The target is an alpha/beta hydrolase fold-3 domain-containing protein from the NPAAA clade, or possibly one domain of it.

Target sequence: MSNKVTLPMRRHNPINHLNACLRAVEVVNELEPIKIQGLILRQPFFGGKERTESELRLVNDRIVPLCVTDLMWELALPIGADRDHEYCNLRVGNGLEKLEKIRDVGWKVLVSGNDGDPMVDREKELAQLMEENGVHVVKDFEEGSHAIEYSDPLKSKKLIELIKGFIS

Starting binder sequence: MYVLKSPFSKEEKEKFYERAKKKLKEINKKEGLFSEERLKEILKIMRKIIYGISAKFVVDKGSISLN

Here is the predicted structure of the unmutated complex.
Amino acid sequence: MSNKVTLPMRRHNPINHLNACLRAVEVVNELEPIKIQGLILRQPFFGGKERTESELRLVNDRIVPLCVTDLMWELALPIGADRDHEYCNLRVGNGLEKLEKIRDVGWKVLVSGNDGDPMVDREKELAQLMEENGVHVVKDFEEGSHAIEYSDPLKSKKLIELIKGFIS
Amino acid sequence: MYVLKSPFSKEEKEKFYERAKKKLKEINKKEGLFSEERLKEILKIMRKIIYGISAKFVVDKGSISLN
Repeated sequence: MSNKVTLPMRRHNPINHLNACLRAVEVVNELEPIKIQGLILRQPFFGGKERTESELRLVNDRIVPLCVTDLMWELALPIGADRDHEYCNLRVGNGLEKLEKIRDVGWKVLVSGNDGDPMVDREKELAQLMEENGVHVVKDFEEGSHAIEYSDPLKSKKLIELIKGFIS
Repeated sequence: MYVLKSPFSKEEKEKFYERAKKKLKEINKKEGLFSEERLKEILKIMRKIIYGISAKFVVDKGSISLN
């Protein structure tokens, strides 16, 4: 039987895996005996209010058109908030402090995405922002659509191998 | 052995998905953005994305499972 530790979240934290990962650094001392050594950020949702080139180019994307991603953010964020809320835009609030803490604890980060994803510009921006704040980042941006690993076995296998190499 | 669990329950993910599904169907009825077939496809992917939301970490004694 495995012992289980649940990552403590603030009331009203959005259902968003990037926020959950960043929350871990705020509460790292509360996670004993689990010792985190890194983060795996696959196609992280990260934003800001201004549209990026990839969002505009891929506004009618087959999988995650802009109207769908806008809806998901609307539902994940507090009522009345937009994509410059601190839950979405890491440059707002204490997001940069979390990156400094990640640097200080020595975690490494994998940012993985696909060039056919409407959100790819934001994913690349996140990776750059982490690097600018001294975080060790491994970047992998390859051909493909959003969530291509769910439908393409070769892309799925390649992603698994990338993660295995990153973990070792 | 310790496992770091996702902070989001299956119930929370299902409620979030059902809210998103209802709202998307309402938007589509008003604006006609997607065929019925494409809407079903989008909803399947959206559900997988929402249910896959978890904290994914590298930990001392090996990897966190990716699903």

Every structure and binding outcome here comes from computation, and none from experiment.

## Variant 1

Would K5Q/R19I/F34V be a gain or a loss for binding to the target?

Result: A large predicted loss. In the starting binder, K5 pairs its backbone with the target's V5 and L7, R19 in the first helix rests against target L75, and the loop residue F34 covers target P65 and C67. The variant cannot be placed reliably on the target, so no single change can be blamed. The starting design stays.

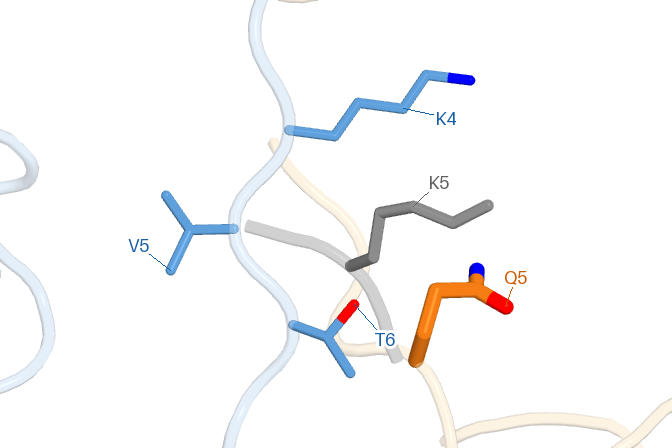
K5Q beside target K4, V5 and T6, with the old side chain gray, the new one orange and target residues blue. Only one of the repeated predictions is pictured each time, with dashes for its possible hydrogen bonds; a bond that most other predictions lack is treated as absent in the text.

## Variant 2

Is L33M/R38E/I42L positive, negative or null for affinity?

Result: Strongly negative, by prediction, with no trustworthy bound structure. Binder L33 only grazes the target, but in the second helix R38 hydrogen-bonds to the backbone of target N60 and D61, and I42 sits against target P65 and V68. Glutamate cannot donate hydrogen bonds as arginine does, which may contribute. The changes are dropped.

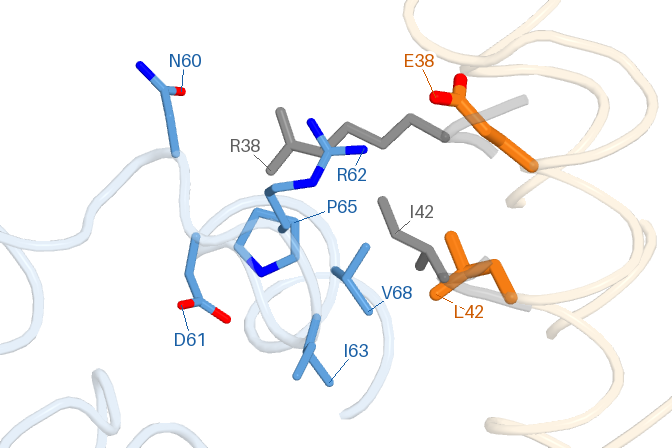
I42L and R38E beside target N60, D61, R62, P65 and V68.

## Variant 3

Should K23R/S35D/V59N bind worse than the best design so far?

Result: No, it is predicted to bind better. In the first helix, K23 lies against target L71. R23 keeps that contact, reaches target L75 and forms a salt bridge with target E74. Binder position 35 has no steady contact either way, and position 59 remains marginal. Arginine's longer reach is a plausible explanation, though it is not tested alone. All three changes are carried forward.

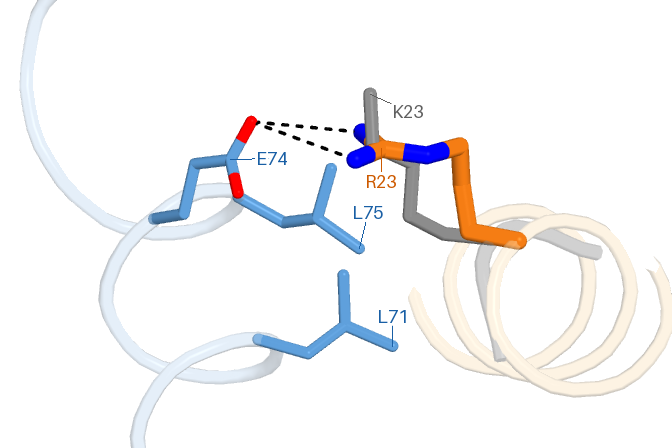
K23R with target L71, E74 and L75.

## Variant 4

How would binding shift if the binder took on P7K/F8M/R38A?

Result: It is expected to weaken. In the loop after the binder's first strand, K7 trades proline's contact with target H12 for T6, while M8 keeps phenylalanine's contacts with target H12, N13 and P14. A38 loses arginine's hydrogen bonds to the backbone of target N60, D61 and R62, a likely cost. The variant is set aside.

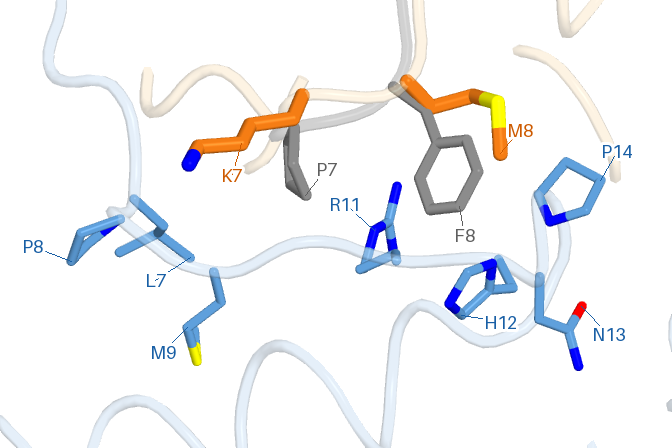
F8M and P7K along the target stretch from L7 to P14.

## Variant 5

Does binding drop with K5N/R19D/S63A?

Result: No, the prediction holds steady. Binder N5 keeps the backbone pairing with target V5 and L7 and adds a hydrogen bond to target T6. Binder positions 19 and 63 only skim the target before and after, which may be why even a charge reversal at 19 is tolerated. Nothing is carried forward.

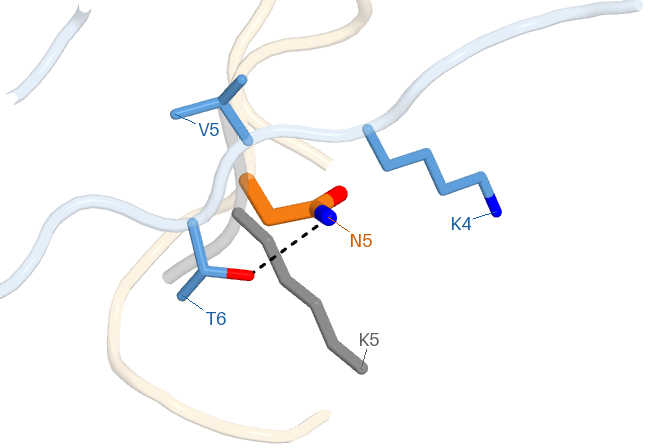
K5N with target K4, V5 and T6.

## Variant 6

Gain or loss: what would L4E/R19I/R23Y do?

Result: A large predicted loss, leaving no dependable bound model. L4E puts a charge where the binder's first strand meets hydrophobic target V5 and I34, and R23Y removes the charge that pairs with target E74. Either could hurt, and R19I also appears in variant 1. The best design so far stands.

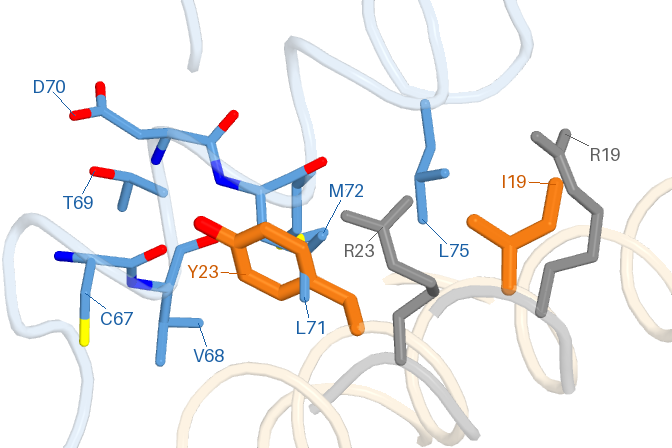
R23Y and R19I near target L71, M72 and L75.

## Variant 7

How does Y2I/P7N/R19F rate for affinity?

Result: Strongly negative in the prediction, again without a reliable placement. Before the changes, binder Y2 lies against target N3, P33 and I34, and binder P7 against target M9 and H12. R19 hardly reaches target L75, yet every variant with a hydrophobic residue there has fared badly. That is a suspicion the contacts do not explain. These changes are discarded.

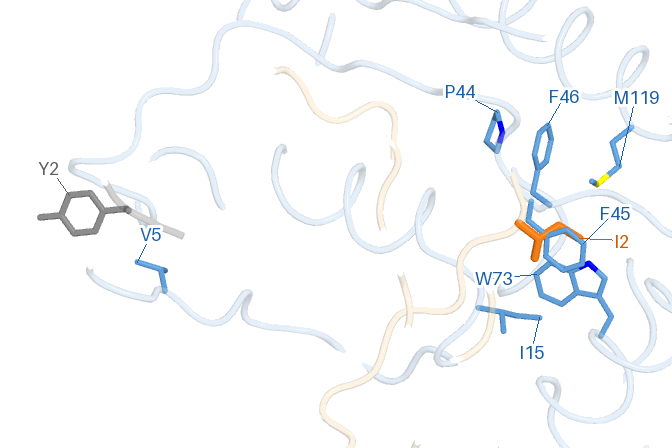
Y2I, with target residues including V5, I15, F45 and W73.

## Variant 8

Should we expect R23N/G52Y to bind worse than the best design so far?

Result: Yes, the prediction is far worse, and the binder settles in a different position. N23 keeps none of arginine's contacts with target L71, E74 and L75. Binder G52, in a loop, just brushes target H17, whereas Y52 has no steady partner. Both the lost salt bridge and a bulky ring in place of glycine are possible causes. Neither change is kept.

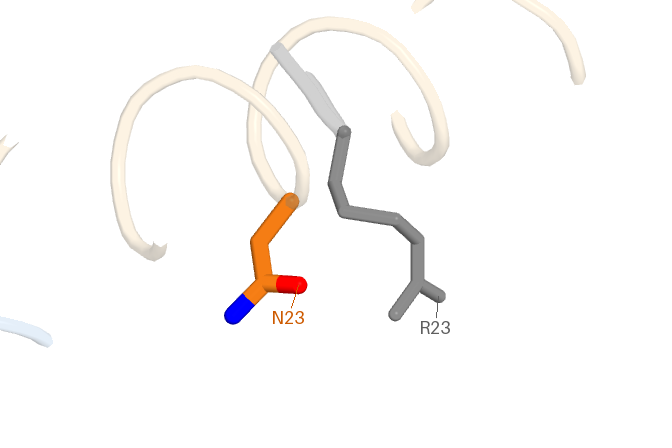
R23N, with no target residue near enough to be drawn.

## Variant 9

Which way would V3E/L4I/I49M move binding?

Result: It is predicted to strengthen. Binder E3 keeps its backbone pairing with target N3 and V5 and now lies against target K4, a suitable neighbor for an acid. Binder I4 retains target I34 and exchanges V5 for L7 and I36. In the second helix, M49 meets target F45 and M72 just as isoleucine does. The new contacts point to the strand, though the credit cannot be divided. All three changes are adopted.

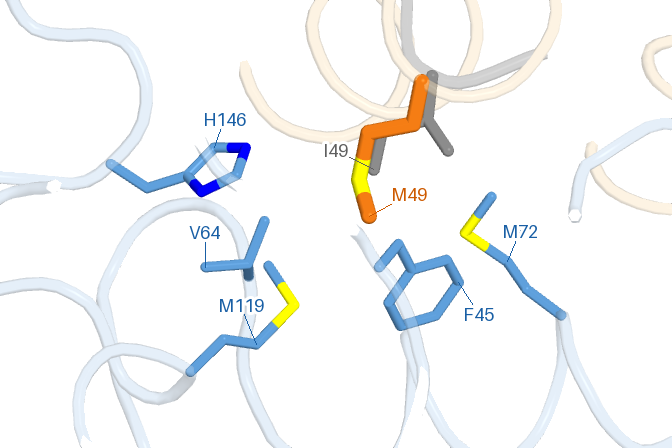
I49M among target F45, V64, M72, M119 and H146.

## Variant 10

Does K5E/R19K/S54N make binding fall?

Result: No, computed binding is about level. Binder E5 replaces a like-charge encounter with target K4 by a salt bridge and hydrogen-bonds to target T6. Binder K19 still touches target L75, and N54 preserves the backbone bond to target R42. The attractive new charge pair brings no net benefit here, so the best design so far is unchanged.

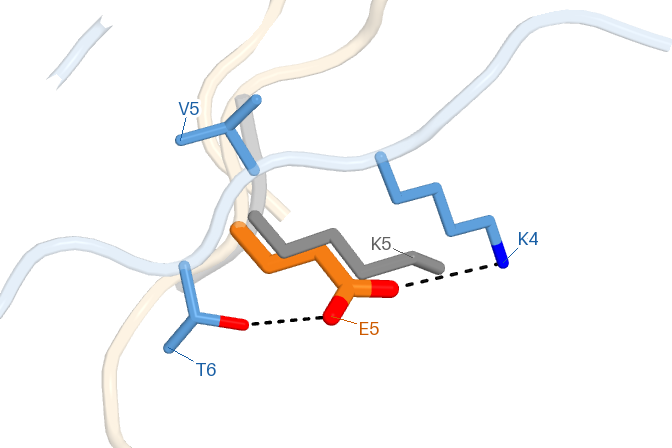
K5E with target K4, V5 and T6.

## Variant 11

Would E3W/K48F/I64P be a gain or a loss?

Result: A predicted loss. Binder W3 stays against target K4 but loses its backbone bond to target N3, and binder K5 loses its own to target L7. Binder F48 meets target Y150, as lysine does. P64 now touches target I167, but proline lacks a backbone NH and may disturb the binder's third strand. The variant is not kept.

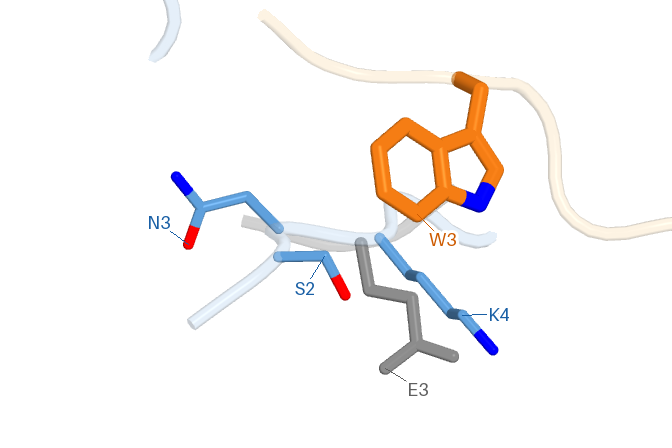
E3W with target S2, N3 and K4.

## Variant 12

Rate Y2F/I4T/K5R: positive, negative or null?

Result: Null, as modelled. Binder F2 gives up tyrosine's contacts with target N3, P33 and I34. T4 leaves the hydrophobic patch of target L7, I34 and I36, and R5 loses the backbone pairing. The contacts do not explain why this costs so little, which cautions against blaming other losses on this strand alone. Nothing is carried forward.

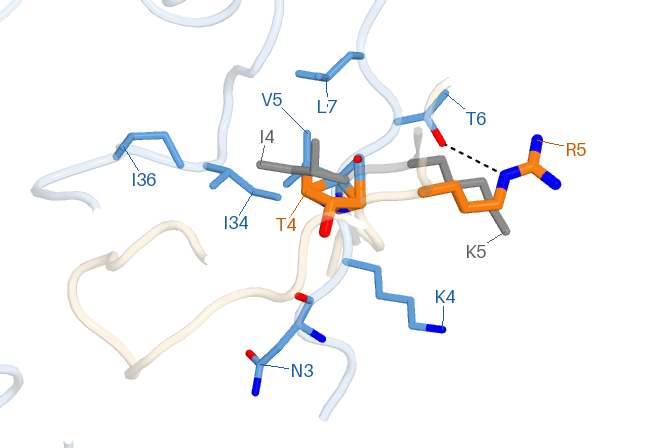
K5R and I4T near target K4, V5, T6, L7, I34 and I36.

## Variant 13

Should P7G/N59T bind worse than the best design so far?

Result: No, better binding is predicted. Binder P7 rests against target M9, whereas G7 makes a backbone hydrogen bond to target R10, and neighboring S6 gains one to target H12. Glycine's flexibility may let this loop fit more closely. In the second strand, the marginal N59 becomes a threonine nestled against target I34 and I36, and binder D60 shifts its hydrogen bonding from target Q37 to K35. Either change could be responsible, and both are kept.

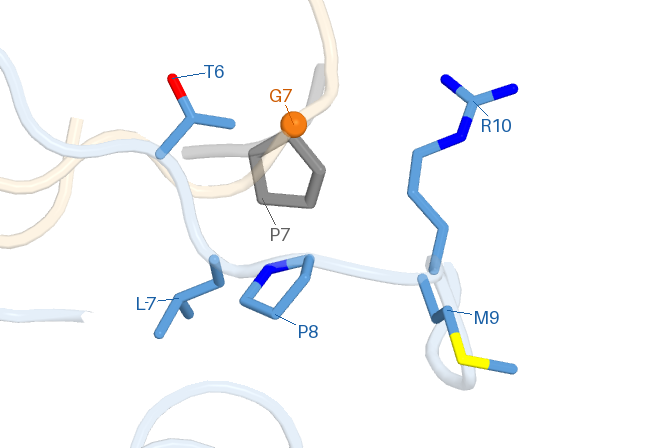
P7G along target T6, L7, P8, M9 and R10.

## Variant 14

How would binding respond to M1Q/S54P?

Result: No real shift is predicted. Binder Q1 loses the terminal backbone bond to target N3. P54 keeps the backbone bond to target R42 and moves its side-chain contact to target H17. Binder T59 also slips off target I34 and I36, so that contact seems dispensable. The best design so far remains.

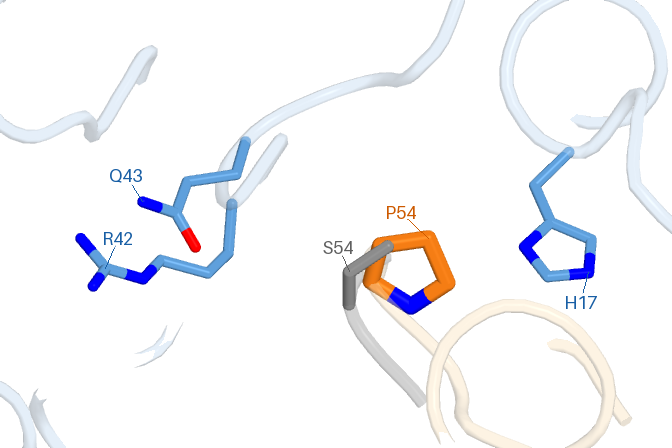
S54P with target H17, R42 and Q43.

## Variant 15

Judge L33W/V58M/L66V: does binding drop?

Result: Yes, it drops in the prediction. Binder W33 makes fuller contact with target C67. In the second strand, M58 keeps its backbone pairing and spreads to target K108 and I167, but leaves I40. The shorter V66 no longer sits firmly against target H17, and binder R38 loses its bond to target N60. The added contacts apparently fail to offset the lost ones, and the variant is dropped.

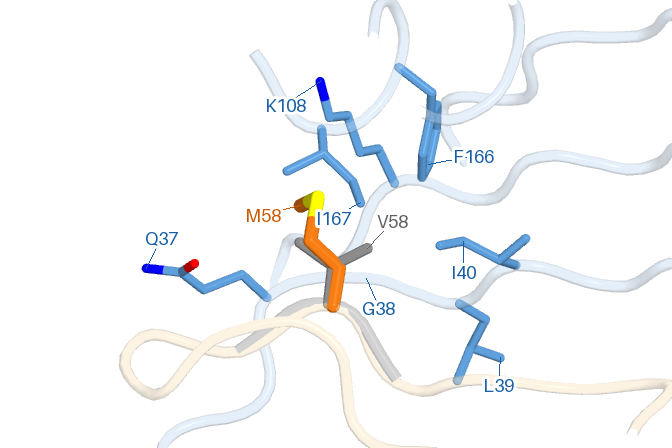
V58M among target Q37, G38, I40, K108, F166 and I167.

## Variant 16

Is R38H/I42H/L66F a gain or a loss?

Result: A large predicted loss. Binder H38 still touches target R62 but makes none of arginine's hydrogen bonds to that loop's backbone. H42 loses target I63 and sets a polar ring against hydrophobic P65 and V68. Binder F66 leaves target H17 for L7, A20 and C21. A weakened hold by the second helix is a reasonable reading. None of these changes is kept.

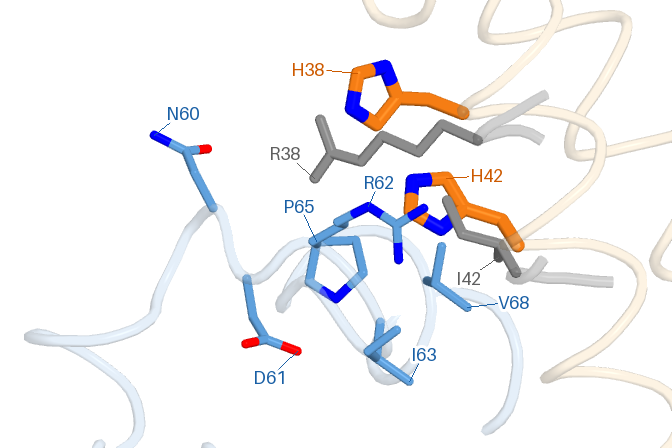
I42H and R38H beside target N60, D61, R62, I63, P65 and V68.

## Variant 17

Where does K5S/R38Q/S54P fall: positive, negative or null?

Result: Null, by prediction. Binder S5 preserves the strand pairing, while P54 this time only skims target I40 and R42. Binder Q38 keeps a hydrogen bond to the backbone of target R62, which alanine and histidine do not. This suggests that bonding to the loop matters more than positive charge. The best design so far stays.

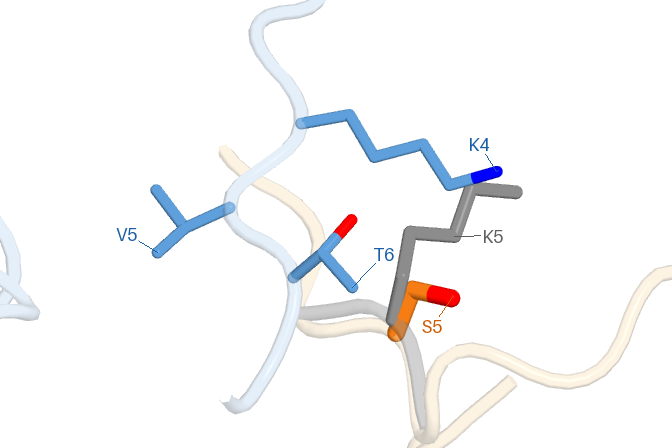
K5S with target K4, V5 and T6.

## Variant 18

Should K5E/L33I/L66K bind worse than the best design so far?

Result: Yes, it is predicted to bind worse. Binder E5 again forms a salt bridge with target K4, but loses its backbone bond to target L7. Binder I33 loses leucine's faint touch on target C67, and K66 loses contact with target H17. Since K5E is tolerated in variant 10, the other changes are more suspect, especially as every variant replacing L66 has fared worse. This one is set aside.

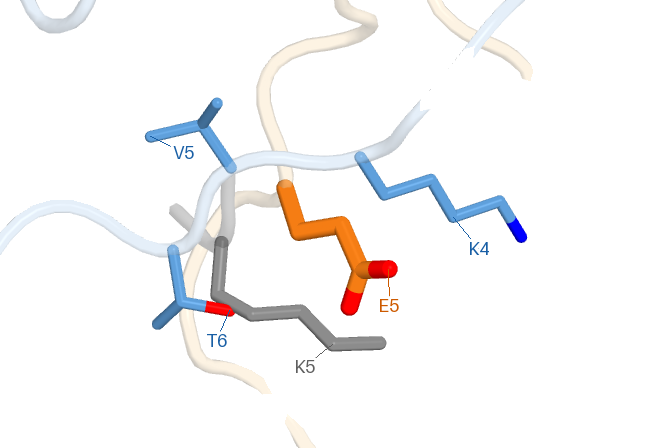
K5E with target K4, V5 and T6.

## What this target wants

The overall best design is variant 13, which differs from the start by V3E/L4I/P7G/K23R/S35D/I49M/V59T. Its modelled interface is confident, and it is predicted to bind far better than the starting design.

Final binder sequence: MYEIKSGFSKEEKEKFYERAKKRLKEINKKEGLFDEERLKEILKIMRKMIYGISAKFVTDKGSISLN

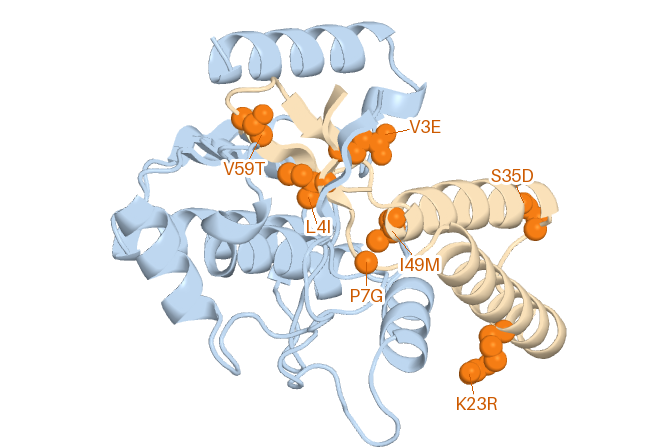
The final complex, with the target pale blue, the binder pale orange and side chains that differ from the start as orange spheres.

The predictions favor a binder that pairs backbones with two target strands: binder positions 1 to 5 with target N3 to L7, and positions 56 to 58 with target Q37 to I40. Position 5 accepts varied polar side chains, and the first strand can loosen without a clear penalty. The best design follows it with a flexible G7 near target R10, and lays hydrophobic F57 and V58 against target residues including A24, L39 and F166.

In the helices, the predictions favor a long, positive side chain at binder position 23, where arginine spans target L71, L75 and E74. Position 38 appears to need a donor that reaches the backbone of target N60 to R62, with arginine or glutamine serving. Nonpolar binder F16, L24, I42, M46 and M49 cover the surface that includes target V68, M72 and L75, and leucine is favored at 66, beside target H17.

The changes to avoid are those found only in poorer predictions, notably hydrophobic residues at binder position 19, asparagine or tyrosine at 23, glutamate, alanine or histidine at 38, and the replacements tried for I42 and L66. Each comes bundled with other changes, so these warnings remain inferences.